# Fitting a nanobody to a helix-and-strand site on a DUF5615 protein

A surface that mixes hydrocarbon with charge poses a chemical problem: a binder must cover the nonpolar groups without leaving the polar ones stripped of water and unpaired. The site considered here, on an archaeal DUF5615 domain-containing protein, was of this kind, with leucine, isoleucine and proline lying among charged and hydroxyl-bearing side chains.

Target sequence: MEERFLLDENVPVSIIEFLRRKGFQARRVTEAAGRGVSNGHVVDLAARSGEVILTLDSDFLIPRFNQTTKVIVVDVHPRTPPVVTQLLERYLEDCLSLLKTTKVVRVTKTGPILAENQ

Starting nanobody (VHH): QVQLVESGGGSVQAGGSLRLSCAASGSFIRMDVVGWYRQAPGKQRELVAAISRRGVALYADFVKGRFTISRDNAKNTVYLQMNSLKPEDTAVYYCKAIITNLLNLGDTGTYWGQGTQVTVSS

Here is the predicted structure of the unmutated complex.
Amino acid sequence: MEERFLLDENVPVSIIEFLRRKGFQARRVTEAAGRGVSNGHVVDLAARSGEVILTLDSDFLIPRFNQTTKVIVVDVHPRTPPVVTQLLERYLEDCLSLLKTTKVVRVTKTGPILAENQ
Amino acid sequence: QVQLVESGGGSVQAGGSLRLSCAASGSFIRMDVVGWYRQAPGKQRELVAAISRRGVALYADFVKGRFTISRDNAKNTVYLQMNSLKPEDTAVYYCKAIITNLLNLGDTGTYWGQGTQVTVSS
């Protein structure tokens, strides 16, 4: 697996271990740049490194945050580590494939959907 | 050379149906992800639907259950079934495919079809 992930501050820490078990490189924004980094700075970091942003923050659906890098937005409730992990176990490979056709994918309990603005 | 051939466009009254096809020509190729896009005059091209290699589909919100994307890997063909068509669906529809050359692994390219016109009259 060649994809590399940048995990937004609000993503549960256990998701890093899940991604590494799947053969991906992953790091947290807090490790790369500290706490409280703006969404725009997160995008700049990911774009420079060629990383895919993994986030629970729906603000990344706003177009200015997904023009220069690829984003997966996990949209599930409850947003606990087990639920997020189960969703990614089911759909992550398909999300990465679909990101070859679009910049942002929102993944829900029923599967990936094209990001829509709210 | 690998080519994408779109077909199935045409004119239909509102409420009607059309089925678009996107076929990849060539031997020893595999269609990976495929997307259908559309572009109306004066508007930017937008994704309508996409389908992963495993058959997992992604739809734009404006589709609202009216369109279904599917694939037949044996024929290297992807379909877009469009039901309950509305005048605002009028556009040129394009397929985009990521295609891998099975004789030269790592030789992966992005291909676009020429576009097929869909016109929905009220």
């Amino acid at each position: 697996m060649e994809e590399r992930f940048l995990l937004d501050e609000n993503v549960p820490v256990s998701i890093i271990e899940f991604l590494r078990r799947k053969g991906f490189q992953a790091r947290r924004v807090t490790e790369a740049a500290g706490r409280g980094v703006s969404n725009g700075h997160v995008v700049d970091l990911a774009a420079r490194s060629g990383e895919v942003i993994l986030t629970l923050d729906s603000d990344f659906l706003i177009p200015r945050f997904n023009q220069t890098t690829k984003v997966i937005v996990v949209d599930v409730h409850p947003r606990t580590p087990p639920v997020v992990t189960q969703l990614l176990e089911r759909y992550l490979e398909d999300c990465l494939s679909l990101l070859k056709t679009t910049k942002v994918v929102r993944v829900t309990k029923t599967g990936p959907i094209l990001a829509e603005n709210q | 050379q690998v080519q994408l051939v779109e077909s199935g466009g045409g004119s239909v009254q509102a409420g009607g149906s059309l089925r678009l096809s996107c076929a990849a020509s060539g031997s020893f190729i595999r269609m990976d992800v495929v997307g259908w896009y559309r572009q109306a005059p004066g508007k930017q091209r937008e994704l309508v639907a996409a389908i992963s290699r495993r058959g997992v589909a992604l739809y734009a919100d404006f589709v609202k259950g009216r369109f279904t994307i599917s694939r037949d890997n044996a024929k290297n063909t992807v379909y877009l079934q469009m039901n309950s068509l509305k005048p605002e669906d009028t556009a040129v529809y394009y397929c985009k495919a990521i295609i891998t050359n099975l004789l030269n692994l790592g030789d992966t390219g992005t291909y676009w079809g020429q576009g097929t016109q869909v016109t929905v009259s009220s």

Each variant carried one swap in the nanobody and was compared with the baseline, the best design up to that point. Residues are numbered sequentially along each chain, without an antibody numbering scheme. All structures were modelled rather than measured, so every effect on binding should be read as a prediction.

## 1. G35P

The swap G35P in CDR1 left computed binding about the same and was not kept. Glycine had only grazed the target's T101, whereas proline packed against it. Elsewhere, binder D32 gained a hydrogen bond to target S97, while binder A50 lost its packing on T101 and binder K96 its hydrogen bond to the target's K100 backbone. These changes may have cancelled out.

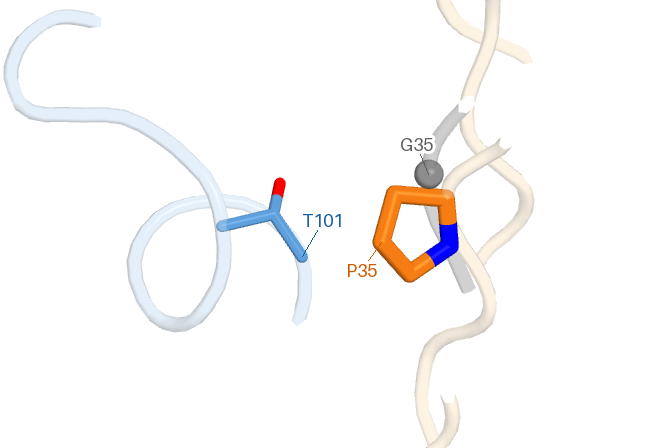
G35P beside target T101, with the old side chain in gray, the new one in orange and the target in blue. The close-ups each come from a single predicted structure, whose polar contacts are dashed; the text follows the consensus of the predictions, so the two can differ.

## 2. S52P

The predicted effect of S52P, in CDR2, was negative. Serine had packed against the target's D94 and hydrogen-bonded to it, but the proline variant could not be placed reliably on the target. Proline lacks a hydroxyl and constrains the backbone, and either property could have mattered.

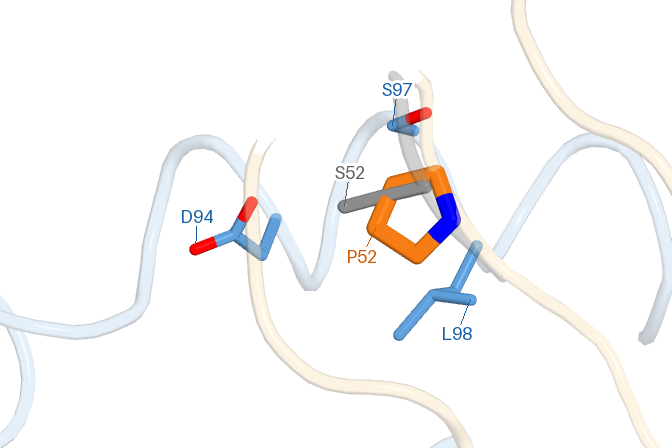
S52P overlaid on the baseline pose, with target D94, S97 and L98.

## 3. A50N

The CDR2 variant A50N underperformed in silico. Alanine's methyl group had rested on the target's T101, and with asparagine no dependable binding geometry emerged. A larger, polar amide was perhaps hard to accommodate there.

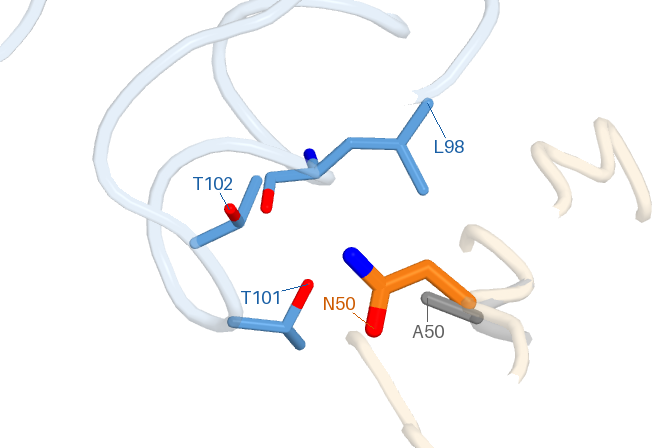
A50N overlaid on the baseline pose, with target L98, T101 and T102.

## 4. I98S

With I98S in CDR3, the modelled interaction was essentially unchanged, and the baseline stood. Isoleucine had packed against the target's K100, which serine scarcely reached, and binder K96 lost its hydrogen bond to that residue's backbone. Both contacts therefore seemed dispensable in this setting.

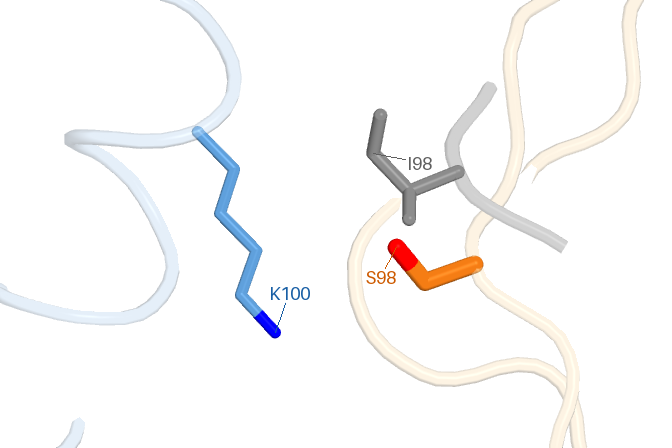
I98S beside target K100.

## 5. R53K

Computed binding went up with R53K in CDR2, and this variant became the baseline. Arginine had only brushed the target's S97, whereas the lysine residue hydrogen-bonded to it through its own backbone. Binder D32 also gained a hydrogen bond to S97, although the A50 packing and K96 hydrogen bond were lost. Since the new bond did not use lysine's amine, the benefit may have come from how the loops settled.

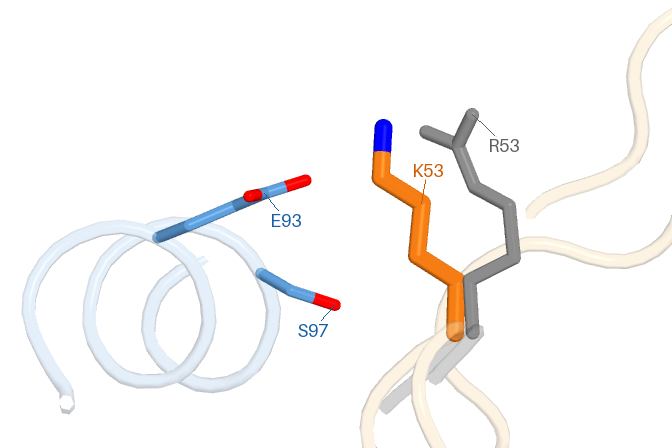
R53K with target E93 and S97.

## 6. S52G

The swap S52G made the modelled interaction much weaker. In the baseline, serine hydrogen-bonded to the target's D94 and packed against both D94 and L98; the glycine variant had no trustworthy placement. Removing the side chain probably cost a polar anchor and may also have loosened the loop.

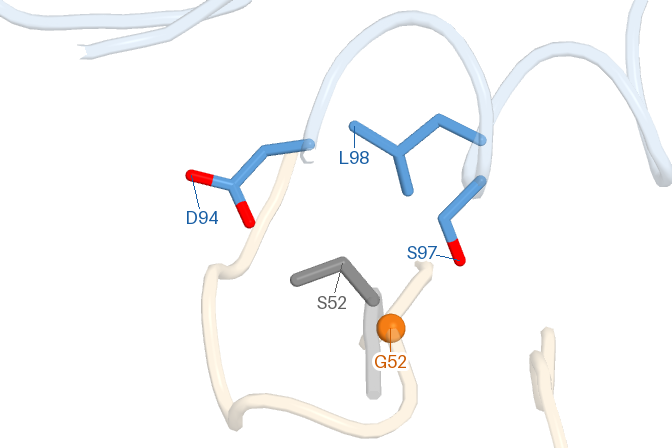
S52G with target D94, S97 and L98.

## 7. A57M

For A57M in CDR2, the predicted effect was strongly negative. Alanine had made only marginal contact with the target's P112, yet methionine left the arrangement of the complex uncertain. The contacts did not explain so large a loss, though added bulk might have disturbed the loop.

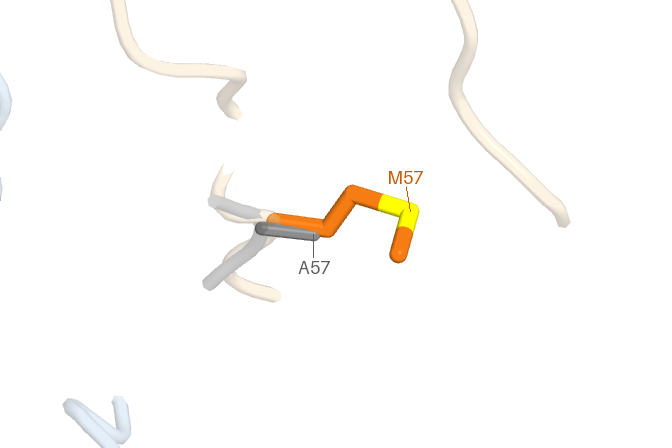
A57M, with no target residue near enough to be drawn.

## 8. Y59W

The CDR2 variant Y59W performed on a par with the baseline in silico and was set aside. Tyrosine had lightly touched the target's L114. Tryptophan made a hydrogen bond through its backbone to target N117, while binder L58 lost its packing on target P112, possibly an even trade.

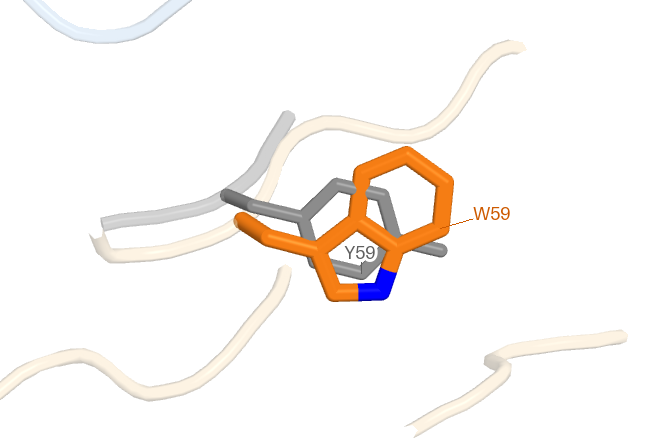
Y59W, with no target residue within drawing distance.

## 9. V33M

Computed binding went down sharply with V33M in CDR1. Valine had nestled against the target's helical residues S97, L98, K100 and T101, and no convincing complex was obtained with methionine. The longer chain, although also nonpolar, probably fitted poorly where compact valine had sat.

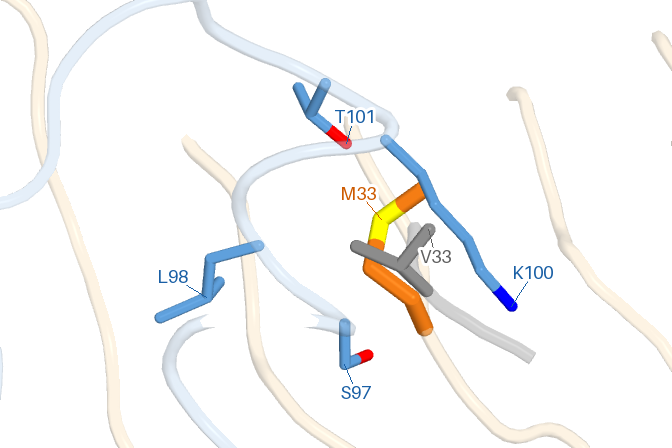
V33M with target S97, L98, K100 and T101.

## 10. S52T

The S52T variant outperformed the baseline in silico and replaced it, carrying R53K forward. Threonine preserved the hydrogen bond to the target's D94 and the packing on D94 and L98. Binder A50 and K96 regained their contacts with target T101 and K100, respectively. Meanwhile, binder D32 and K53 lost their hydrogen bonds to target S97, and D32 lost a salt bridge to K100. The added methyl group may have improved the fit while leaving the hydroxyl available.

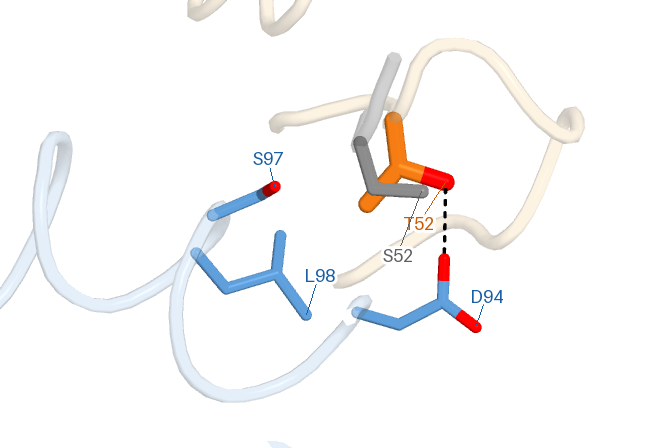
S52T with target D94, S97 and L98.

## 11. T52F

The swap T52F had a large negative predicted effect. Threonine's contacts with the target's D94 and L98 gave way to a complex that could not be modelled with confidence. Phenylalanine offers no hydroxyl to the carboxylate, and its ring was probably too large.

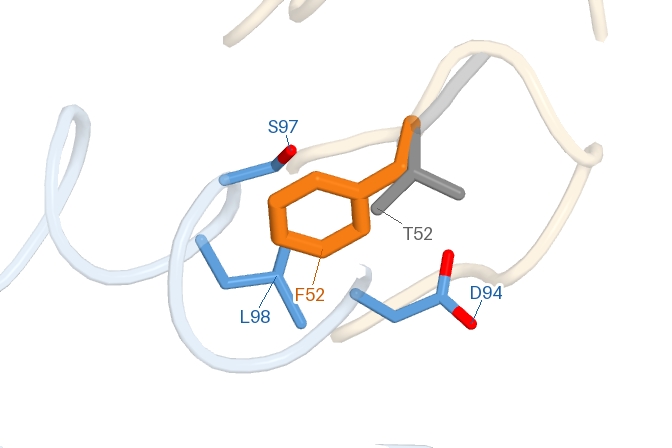
T52F overlaid on the baseline pose, with target D94, S97 and L98.

## 12. V33T

With V33T, the modelled interaction became far weaker. Valine had packed against the target's S97, K100 and T101 in this baseline, but threonine retained only S97. Because the two side chains have nearly the same shape, differing by a hydroxyl in place of a methyl, the position appeared to need nonpolar character as well as compactness.

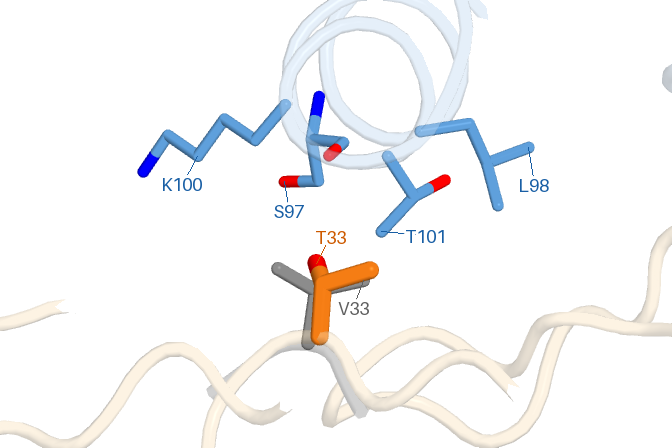
V33T with target S97, L98, K100 and T101.

## 13. T52I

The T52I variant underperformed by a wide margin in silico. Threonine had hydrogen-bonded to the target's D94, whereas isoleucine yielded no reliable bound orientation. Isoleucine shares threonine's branching but is larger and lacks the hydroxyl, suggesting that branching alone was insufficient.

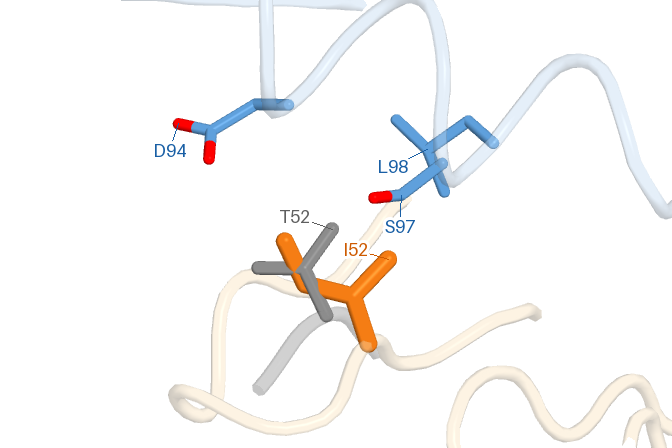
T52I with target D94, S97 and L98.

## 14. Y59T

Computed binding held steady with Y59T, so tyrosine stayed. The old and new side chains both merely skimmed the target's L114. Together with Y59W, this suggested a peripheral position that tolerated quite different sizes.

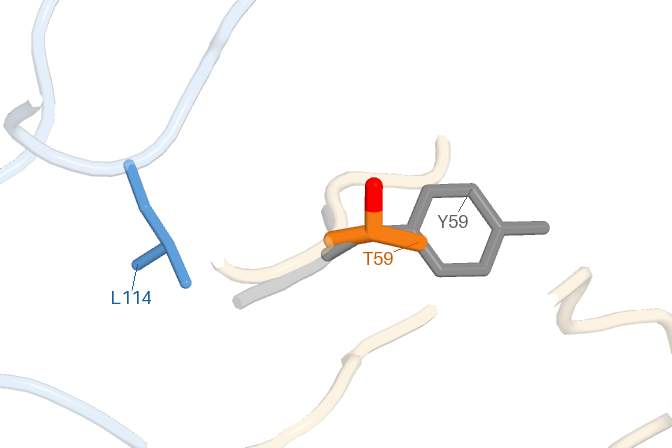
Y59T beside target L114.

## 15. L58I

The swap L58I in CDR2 made the modelled interaction much stronger and joined S52T and R53K in the baseline. Leucine had packed against the target's helical L98 and strand residues I113 and L114. Isoleucine kept these contacts and added P112. The two residues are isomers, so moving the branch nearer the backbone probably gave a closer match to this hydrophobic patch.

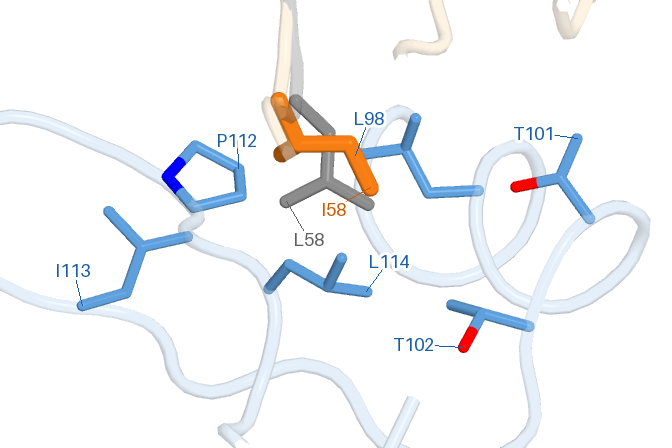
L58I with target L98, T101, T102, P112, I113 and L114.

## 16. R54S

The predicted effect of R54S in CDR2 was neutral, and the baseline was retained. Although arginine had formed a salt bridge with the target's D94 in the starting design, by this stage it made only glancing contact with D94 and R90. Serine hydrogen-bonded to D94 without evident benefit, and the positive charge seemed unnecessary.

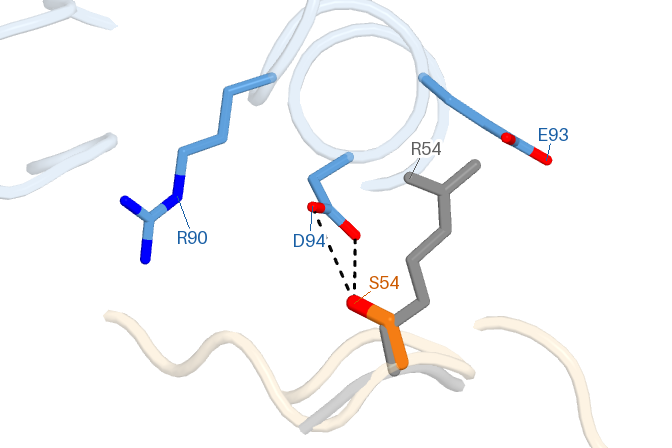
R54S with target R90, E93 and D94.

## 17. T52P

With T52P, computed binding went down steeply. Threonine had engaged the target's D94 and L98, while proline again left the nanobody without a credible placement. Like glycine, phenylalanine and isoleucine, it removed the hydroxyl, the simplest shared explanation for these losses.

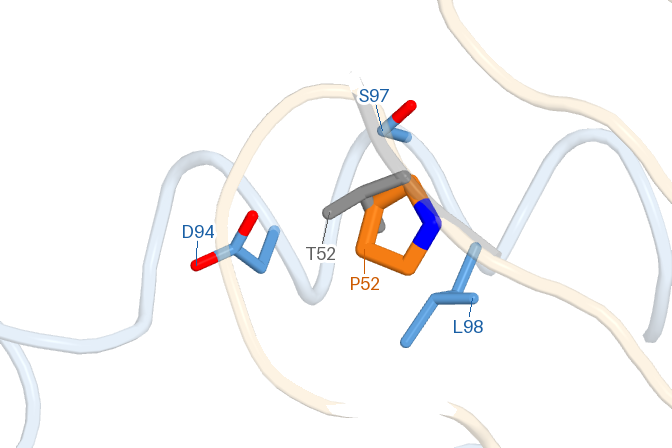
T52P overlaid on the baseline pose, with target D94, S97 and L98.

## The final design and the preferences of the site

The best design combined S52T, R53K and L58I, all in CDR2. It far outperformed the starting nanobody in silico, and its interface was predicted with confidence.

Final sequence: QVQLVESGGGSVQAGGSLRLSCAASGSFIRMDVVGWYRQAPGKQRELVAAITKRGVAIYADFVKGRFTISRDNAKNTVYLQMNSLKPEDTAVYYCKAIITNLLNLGDTGTYWGQGTQVTVSS

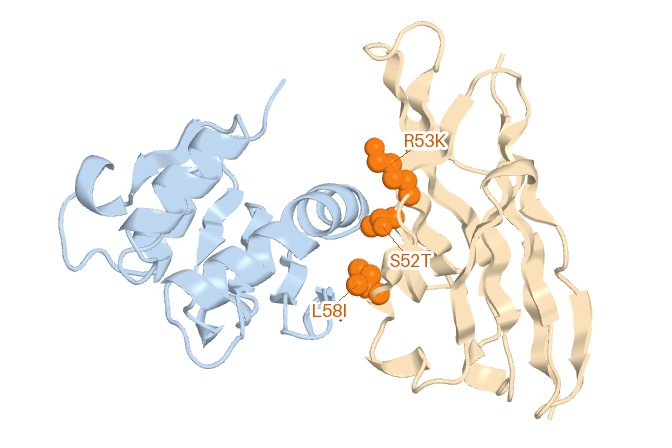
The final complex, with the target in pale blue, the nanobody in pale orange and side chains that differ from the start as orange spheres.

Binder V33, T52 and I58 appeared to carry the interface. Around them, binder V56 packed on target D94 and P112, while in the framework L47 packed on target T102 and L114, and Y37 hydrogen-bonded to the target's T101 backbone. These supporting positions were never varied.

The predictions favored compact, nonpolar valine at binder position 33 against the target's helix, and a small hydroxyl-bearing residue at 52 to pair with D94, threonine ahead of serine. They preferred isoleucine to leucine at 58, bridging helix and strand, and lysine to arginine at 53, for less clear reasons. Positions 35, 54, 59 and 98 tolerated the swaps tried without gain. The changes to avoid, by these predictions, were removing the hydroxyl at 52, adding length or polarity at 33, and replacing the small alanines at 50 and 57 with larger residues such as asparagine and methionine, respectively.